# Recognizing a loop and a helix on a NifU family protein

A surface that mixes exposed hydrocarbon with charged groups poses a double problem: a partner must cover the nonpolar atoms without stranding the polar ones away from water. The target here, a SUF system NifU family Fe-S cluster assembly protein, presents such a surface to a 69-residue helical minibinder. All structures and effects on binding come from a structure prediction model's assessment of the interface, and none is measured.

Target sequence: MARLWRLRNNRPHPGPLSSREREQSMSQLPDNPDALYGDVIMDHYRSPRHRQRLERPDAEAEEFNPFCGDRANLQLQVAGSVSNDAVIAGVSAVAEGCSIIQASASLLADGVHGRTVDEASDLSQLFRDLMQGKPLPPVALEELGELGALEVVRQYPVRIKCALLPWVALEEGLRRLR

Starting binder: GRSLVEEFREFAERFLREHPERAMLRLFQRYHGRISPEASREDLERFVRIILIEDLDLYREFLREWRAQ

Backbone model:
């Protein structure tokens, strides 16, 4: 359980903030109108991939954003022995929050499935570079594939942390596999 | 003396004030009061990881200096 993130223990004002009230605060921003985010994001939000939990994960990590209430949980399973060269053969990615974190978790799972631990780490670095607005060569854009669709999120800076939260969980999961 | 959480707040605010991206300082100032007084060192480090989510080099620098306290 996330001991640090229990907001009811540190409320500065009368009247507790519920999970619903935190979600309502985030819902005042455009969640996911089709014209703003495009078809790839909407597809992964409406039909998220790899949500089923793994029976025997080799690593599990969860991250929570206390500023908006977003949460991401990843489970990873490798083929054979755990190592940097092991192939990620199973992924479960579950996110709670806005459409951006849900689409990002789904795109993450598709992107890392079938890659080695080292390749998934490299993909995570490329994705962080994209979200930071660093210029990327065409070969890096090809490696990102559908993840490139999340570049539009940079137009909405409050959503950048939503997009990155599943990838913080991924970095922790990959660290536990090394 | 001061608690671990109070030491962390003082250090983190000083560290973030020294860096040019004021949004990170403002976010810290807005939310540090919601940290549990019983938060562990690991919990505190995870809190600042989310503030610095976009800049892992800065987060690593934060950790290096914080752990040297």
């Amino acid at each position: 359980m996330a001991r640090l993130w229990r907001l009811r223990n540190n409320r500065p004002h009368p009247g507790p903030l519920s999970s619903r009230e935190r979600e309502q605060s985030m819902s005042q921003l455009p969640d996911n109108p089709d014209a703003l985010y495009g078809d790839v994001i909407m597809d992964h939000y409406r039909s998220p991939r790899h949500r089923q939990r793994l029976e025997r994960p080799d690593a599990e990590a969860e991250e929570f954003n206390p500023f908006c209430g977003d949460r991401a949980n990843l489970q990873l399973q490798v083929a054979g022995s755990v190592s940097n060269d092991a192939v990620i053969a199973g992924v479960s990615a579950v996110a709670e929050g806005c459409s951006i974190i849900q689409a990002s978790a789904s795109l993450l799972a598709d992107g890392v499935h079938g890659r080695t631990v080292d390749e998934a780490s490299d993909l995570s670095q490329l994705f962080r570079d994209l979200m930071q607005g660093k210029p990327l060569p065409p070969v890096a854009l090809e490696e990102l594939g559908e993840l490139g669709a999340l570049e539009v999120v940079r137009q909405y800076p409050v959503r950048i942390k939503c997009a990155l939260l599943p990838w913080v969980a991924l970095e922790e999961g990959l660290r536990r596999l090394r | 003396g001061r608690s671990l959480v109070e030491e962390f707040r003082e250090f983190a605010e000083r560290f973030l004030r020294e860096h040019p991206e004021r949004a990170m300082l403002r976010l810290f100032q807005r939310y540090h009061g919601r940290i549990s007084p019983e938060a562990s060192r690991e919990d505190l480090e995870r809190f600042v990881r989310i503030i610095l989510i976009e800049d892992l080099d800065l987060y690593r620098e934060f950790l290096r200096e914080w752990r040297a306290q």

On the target, the site spans a strand bearing E63 and N65, a loop with P66 and F67, a helical stretch from I160 to V168, and a polar rim including Q125, R128 and Q132. Each round is compared with the incumbent, the best design so far.

## The contact with the target's F67 and K161

Round 1 combines P20->G, D43->E and I51->L, and the binder carrying them is predicted to bind better than the starting design. Its L51, like I51 before it, rests on the target's F67 and hydrogen bonds through its backbone to K161. Binder position 20 stays clear of the target, and position 43 lets go of the target's L4. As the pose shifts, the binder's R34 and I50 both reach the target's P66. No single change can be credited, and all three are carried forward.

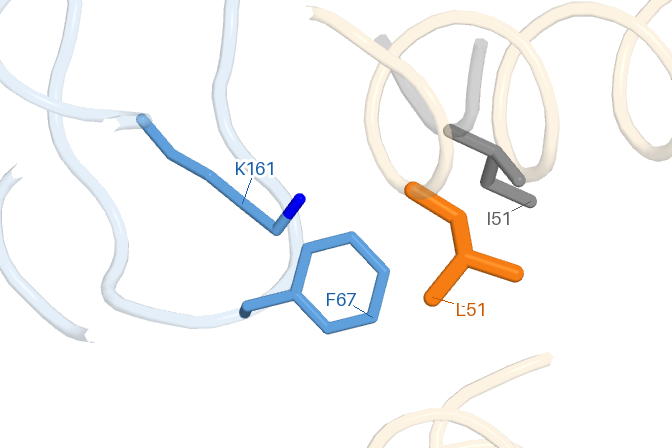
I51->L beside the target's F67 and K161, with the old side chain gray, the new one orange and target residues blue. Here and below, any dashes link polar atoms that lie close in one sampled model; some don't hold up in repeat predictions, and the text doesn't count them.

In round 2, given L27->F, R34->T, R49->H and E54->K, predicted binding drops sharply. The model cannot place the variant reliably. In the incumbent, L27 touches the target's F67, R34 bonds to the backbone of P66, and R49 and E54 form salt bridges with its E171 and K161. Lysine at 54 would turn an attraction into a repulsion, one plausible cause among several.

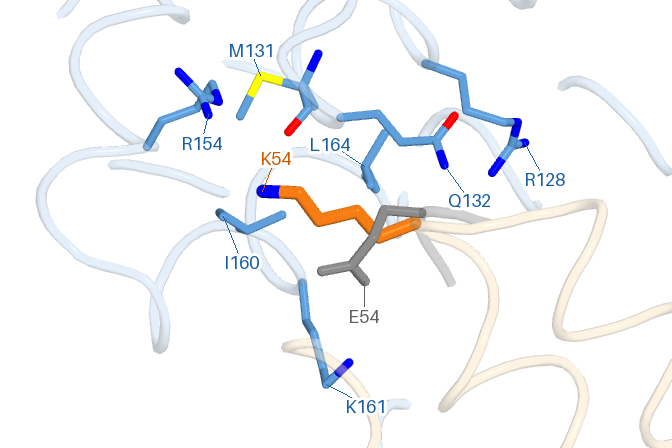
E54->K laid onto the earlier pose, near the target's I160, K161 and L164.

Under R34->T, I53->A and E54->D in round 3, the modelled interface becomes much weaker. No dependable pose emerges. The incumbent's I53 lies against the target's K161, L164, L165 and V168, a patch too broad for alanine. Aspartate keeps the charge at binder position 54 but shortens its reach, so either truncation could matter, as could losing R34.

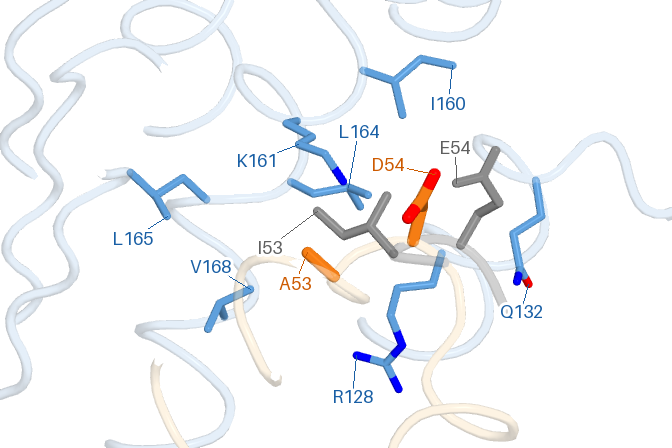
I53->A and E54->D beside the target's K161, L164, L165 and V168.

Round 4 tests I50->L alone, and predicted binding is impaired. The binder's I50 fits against the target's N65, P66 and F67, whereas the leucine variant has no trustworthy placement. These isomers differ in where they branch, which suggests that the site reads shape as well as hydrophobicity.

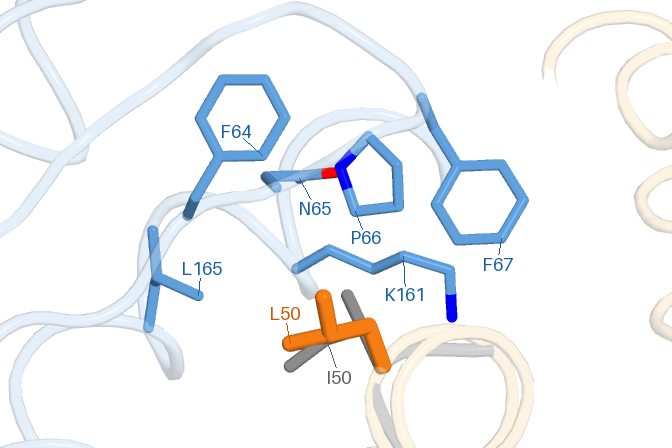
I50->L laid onto the earlier pose, beside the target's N65, P66 and F67.

## The polar rim and the binder's periphery

Incorporating L56->Q in round 5 is predicted to boost affinity greatly. The incumbent's L56 makes no lasting contact, but glutamine settles against the target's R128. Nearby, the binder's D55 gains a hydrogen bond to the target's Q132 as E54 loses its own, while E54 packs against K161 and I50 reaches L165. A neutral amide probably suits this wet, polar rim better than a hydrocarbon does. Q56 joins the incumbent.

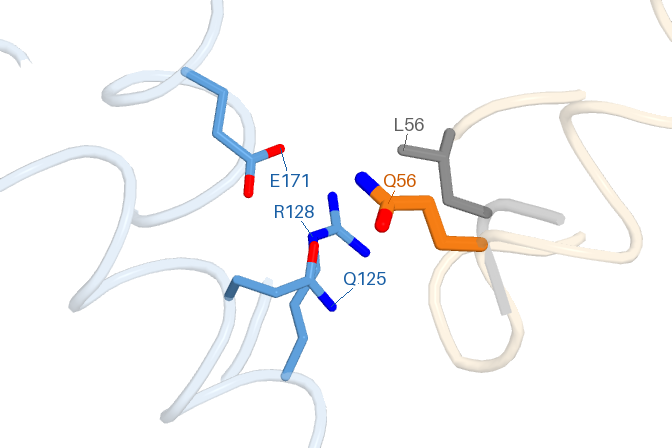
L56->Q with the target's Q125, R128 and E171.

In round 6, the affinity of the R30->K, V48->A and L63->V variant is estimated to be far below the incumbent's. None of the original residues touches the target consistently, and the variant finds no convincing pose. Contacts do not explain the loss, though smaller side chains might disturb the binder's own packing.

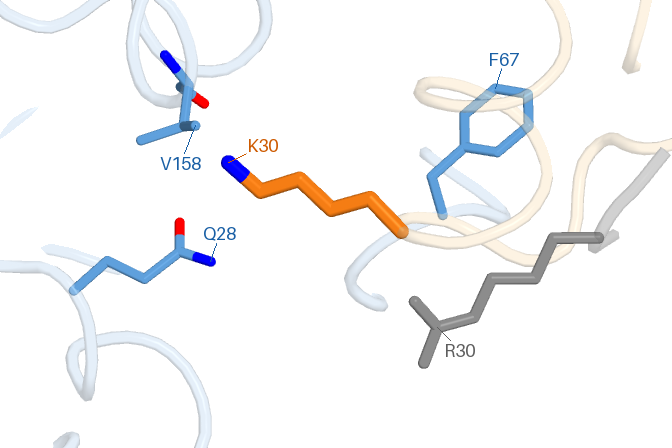
R30->K laid onto the earlier pose, near the target's Q28, F67 and V158.

Carrying R2->M, E21->Q, M24->R and V48->A, the round 7 binder is improved in predicted binding. Of these positions only R24 approaches the target, and it sits near the like-charged K161. The pose shifts and the binder's I50 leaves the target's L165, so contacts offer no clear reason for the gain. V48->A is evidently tolerable in this company. All four changes are kept.

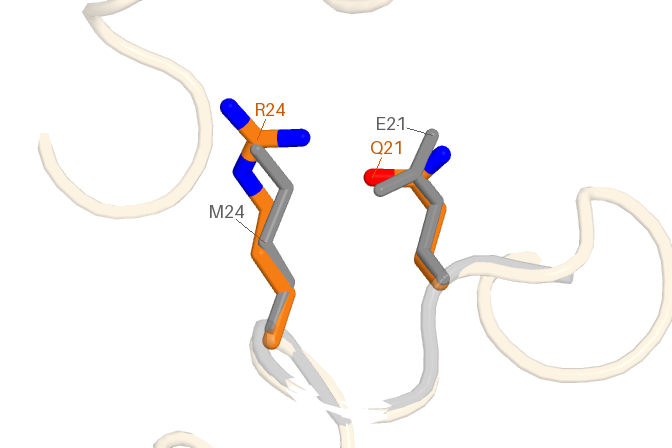
M24->R and E21->Q, with the old binder laid onto the new pose and no target residue close enough to draw.

## The face toward the target's strand and loop

Round 8 brings S36->D, E43->Q, R49->W and I50->H, and computed binding falls steeply. The variant's position on the target is uncertain. Tryptophan cannot reproduce the salt bridge that the incumbent's R49 now makes with the target's E63, and histidine puts a polar ring where I50 meets P66 and F67. Those changes are likelier causes than the two at positions without steady contacts.

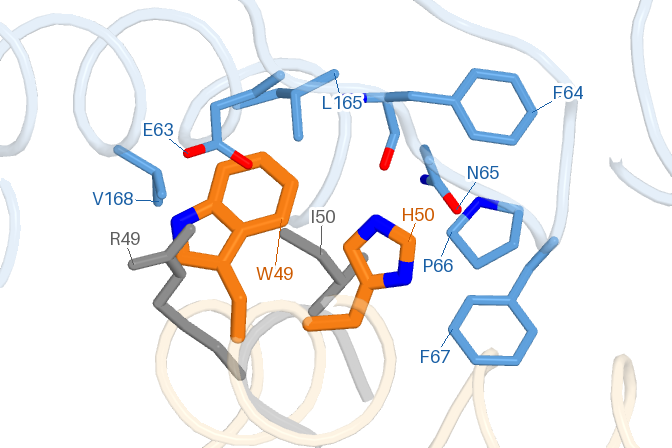
I50->H and R49->W laid onto the earlier pose, near the target's E63, P66, F67 and V168.

Under L27->K, R34->Y, E43->Q and D55->Y in round 9, the predicted interface is much weaker. The binder's K27 still touches the target's F67 but brings positive charge near K161, and Y55 only grazes Q132, to which D55 was hydrogen bonded. In a shifted pose, the binder's F47 and I50 leave the target's P66. New contacts, including Y34 with the target's R6 and L7 and Q43 with its L4, apparently fail to compensate.

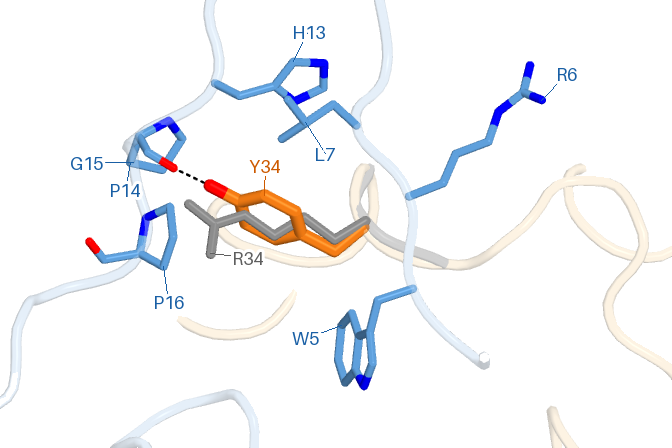
R34->Y near the target's R6 and L7, with the old binder laid onto the new pose.

Round 10 introduces L27->I, S36->Y, R46->F and F47->W, under which modelled binding is severely impaired. The binder's I27 and W47 keep their predecessors' partners on the target's loop, while F46 adds a contact with the target's P66 and Y36 with its P12. The pose moves, perhaps to accommodate the larger rings, but the contacts leave the loss unexplained. Touching more of the target need not mean fitting it better.

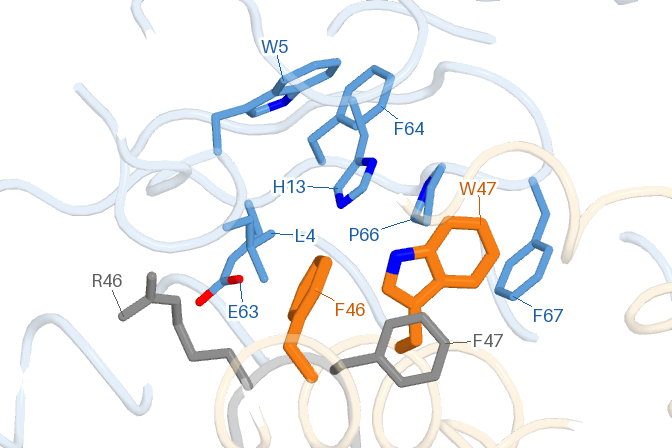
R46->F and F47->W beside the target's E63, P66 and F67.

Incorporating L27->I, F47->Y, L51->S and Q56->E in round 11 is expected to reduce affinity greatly. No reliable complex results. The incumbent's L27, F47 and L51 all meet the target's F67, and serine would strip away part of that nonpolar cover. Its Q56 now hydrogen bonds to the target's Q125 as well as lying against R128. Glutamate might pair with that arginine, but its effect cannot be separated here.

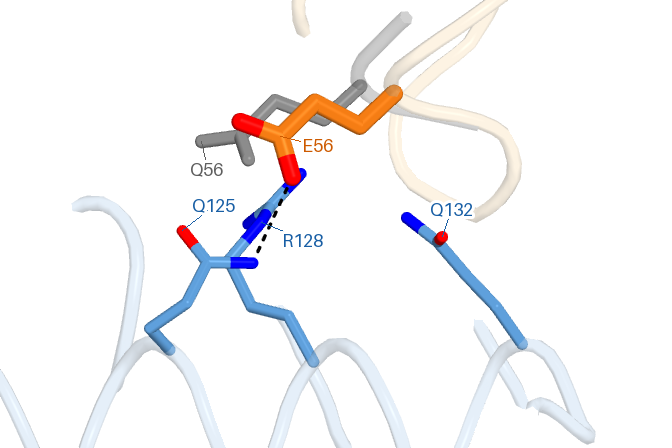
Q56->E with the target's Q125, R128 and Q132.

For round 12, the affinity of the E43->D, I50->H and I53->V variant is estimated to be far lower than the incumbent's. The binder's H50 hydrogen bonds to the target's E63 but gives up N65 and F67. Its V53 still meets the target's K161 and L164 but falls short of L165 and V168, and its D43 touches L4. Both former isoleucine positions keep their backbone hydrogen bonds, so lost side-chain packing is the likelier explanation.

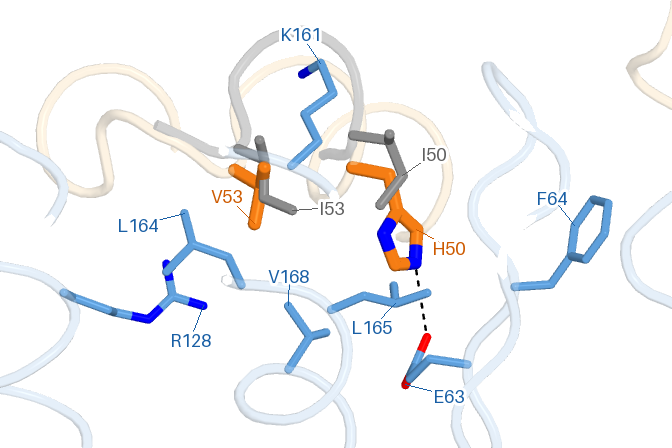
I50->H and I53->V near the target's E63, L164, L165 and V168.

Carrying only I50->M, the round 13 binder is greatly impaired in predicted binding. In an altered pose, methionine keeps the target's P66 and reaches E63 and L165, but abandons N65 and F67. Together with the leucine and histidine variants, this suggests that isoleucine's compact shape, branched next to the backbone, is what suits the loop.

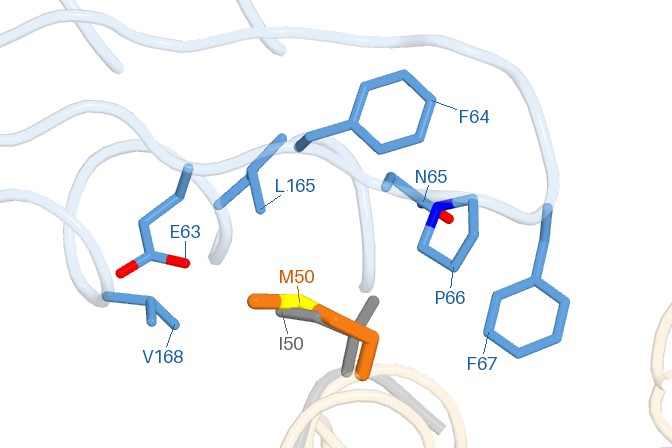
I50->M among the target's E63, N65, P66, F67 and L165.

## The flanks of the interface

Given R34->V, E43->D and L52->Q in round 14, predicted binding drops a long way. The model settles on no firm pose. The incumbent's R34 and E43 have no persistent partners and its L52 only brushes the target's K161, so direct contacts explain little. A polar residue at 52 may unsettle the binder's structure beside I53.

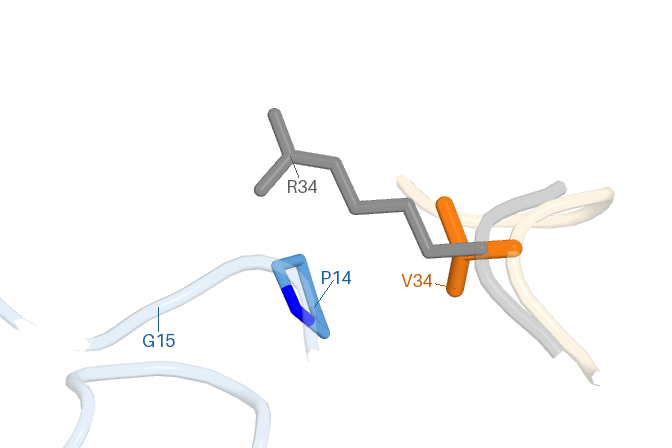
R34->V laid onto the earlier pose, near the target's P14 and G15.

Under S36->W in round 15, the modelled interface is neither appreciably stronger nor weaker. Serine has no regular contact, while tryptophan lies on the target's R3 and L4 in a shifted pose, and the binder's R30 bonds to the target's S25. These contacts near the target's N-terminus seem to add little, and the incumbent stands.

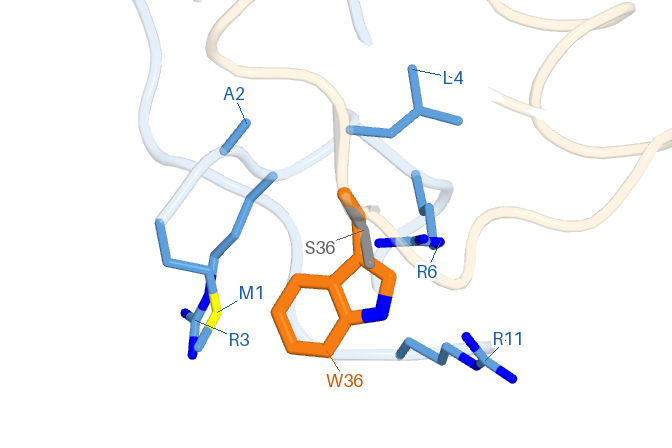
S36->W near the target's R3 and L4, with the old binder laid onto the new pose.

## The binder's loop against the target's K161 helix

Round 16 makes the single change E54->Y, and predicted binding is badly impaired. The variant cannot be docked with confidence. The binder's E54 lays its methylenes against the target's I160 and K161 and pairs its carboxylate with that lysine. Since the variants bearing lysine or aspartate here also fare poorly, albeit with other changes, both charge and reach may matter.

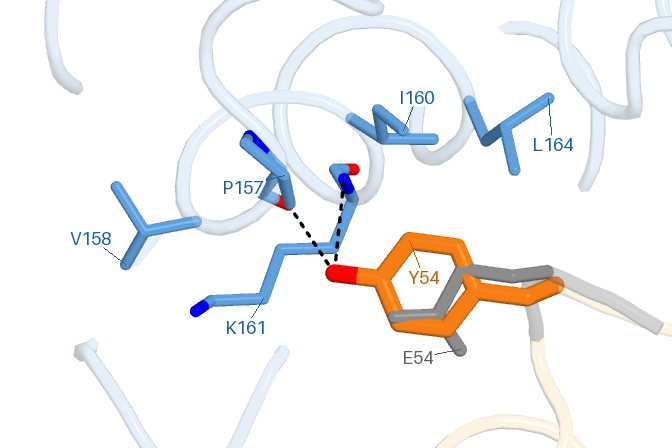
E54->Y near the target's I160, K161 and L164.

Incorporating I53->A alone in round 17 is predicted to cut affinity sharply. The pose again becomes indeterminate. Alanine could still make the backbone hydrogen bond from binder position 53 to the target's R128, but cannot cover K161, L164, L165 and V168. This points to the side chain as an anchor, consistent with the valine variant of round 12.

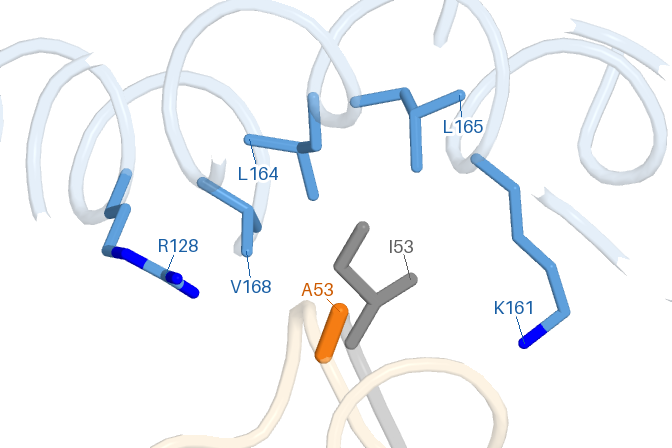
I53->A laid onto the earlier pose, beside the target's R128, K161, L164, L165 and V168.

In round 18, the R49->Q, E54->N, D57->T and R60->K variant has an estimated affinity far below the incumbent's. It lacks a credible pose. The first three changes remove the charges that pair with the target's E63, K161 and K134, respectively, while the binder's R60 only skims Q125. Lost charge pairing is a reasonable inference, though no individual bridge is tested.

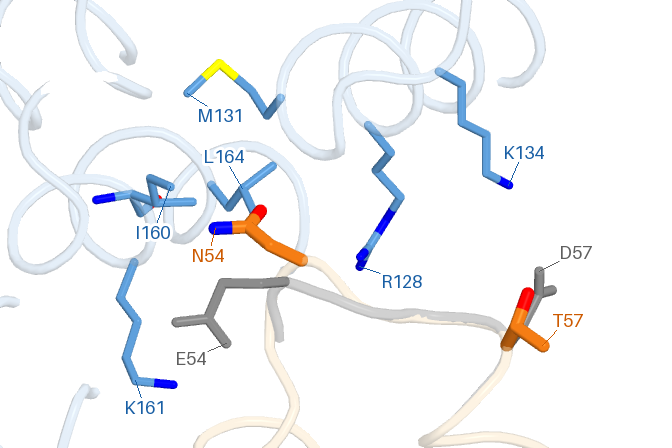
E54->N and D57->T laid onto the earlier pose, near the target's K134, I160 and K161.

## The interface as a whole

The best design is that of round 7, with a confidently modelled interface and predicted binding far better than at the start. It carries R2->M, P20->G, E21->Q, M24->R, D43->E, V48->A, I51->L and L56->Q.

Final binder: GMSLVEEFREFAERFLREHGQRARLRLFQRYHGRISPEASREELERFARILLIEDQDLYREFLREWRAQ

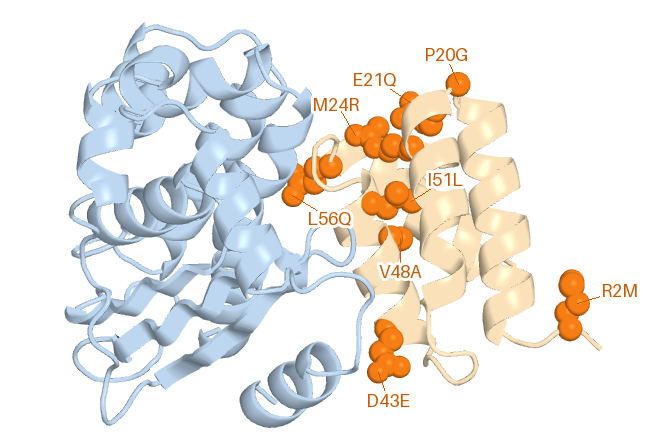
The whole final complex, with the target pale blue, the binder pale orange and side chains that differ from the start as orange spheres.

The predictions favor a closely fitted nonpolar center. Isoleucine at binder position 50 suits the target's N65, P66 and F67, and isoleucine at 53 spans its K161, L164, L165 and V168. The binder's L27, Y31, F47 and L51 complete the cover over the target's F67, although none is tested alone.

Around that center they favor matched polar groups, most clearly glutamate at binder position 54 for the target's K161 and glutamine at 56 for its Q125 and R128. The binder's R49, D55 and D57 pair with the target's E63, Q132 and K134, on less direct evidence. The predictions argue against reshaping I50, shortening I53 or replacing the carboxylate of E54, and they show no benefit from aromatic side chains that reach toward the target's N-terminus.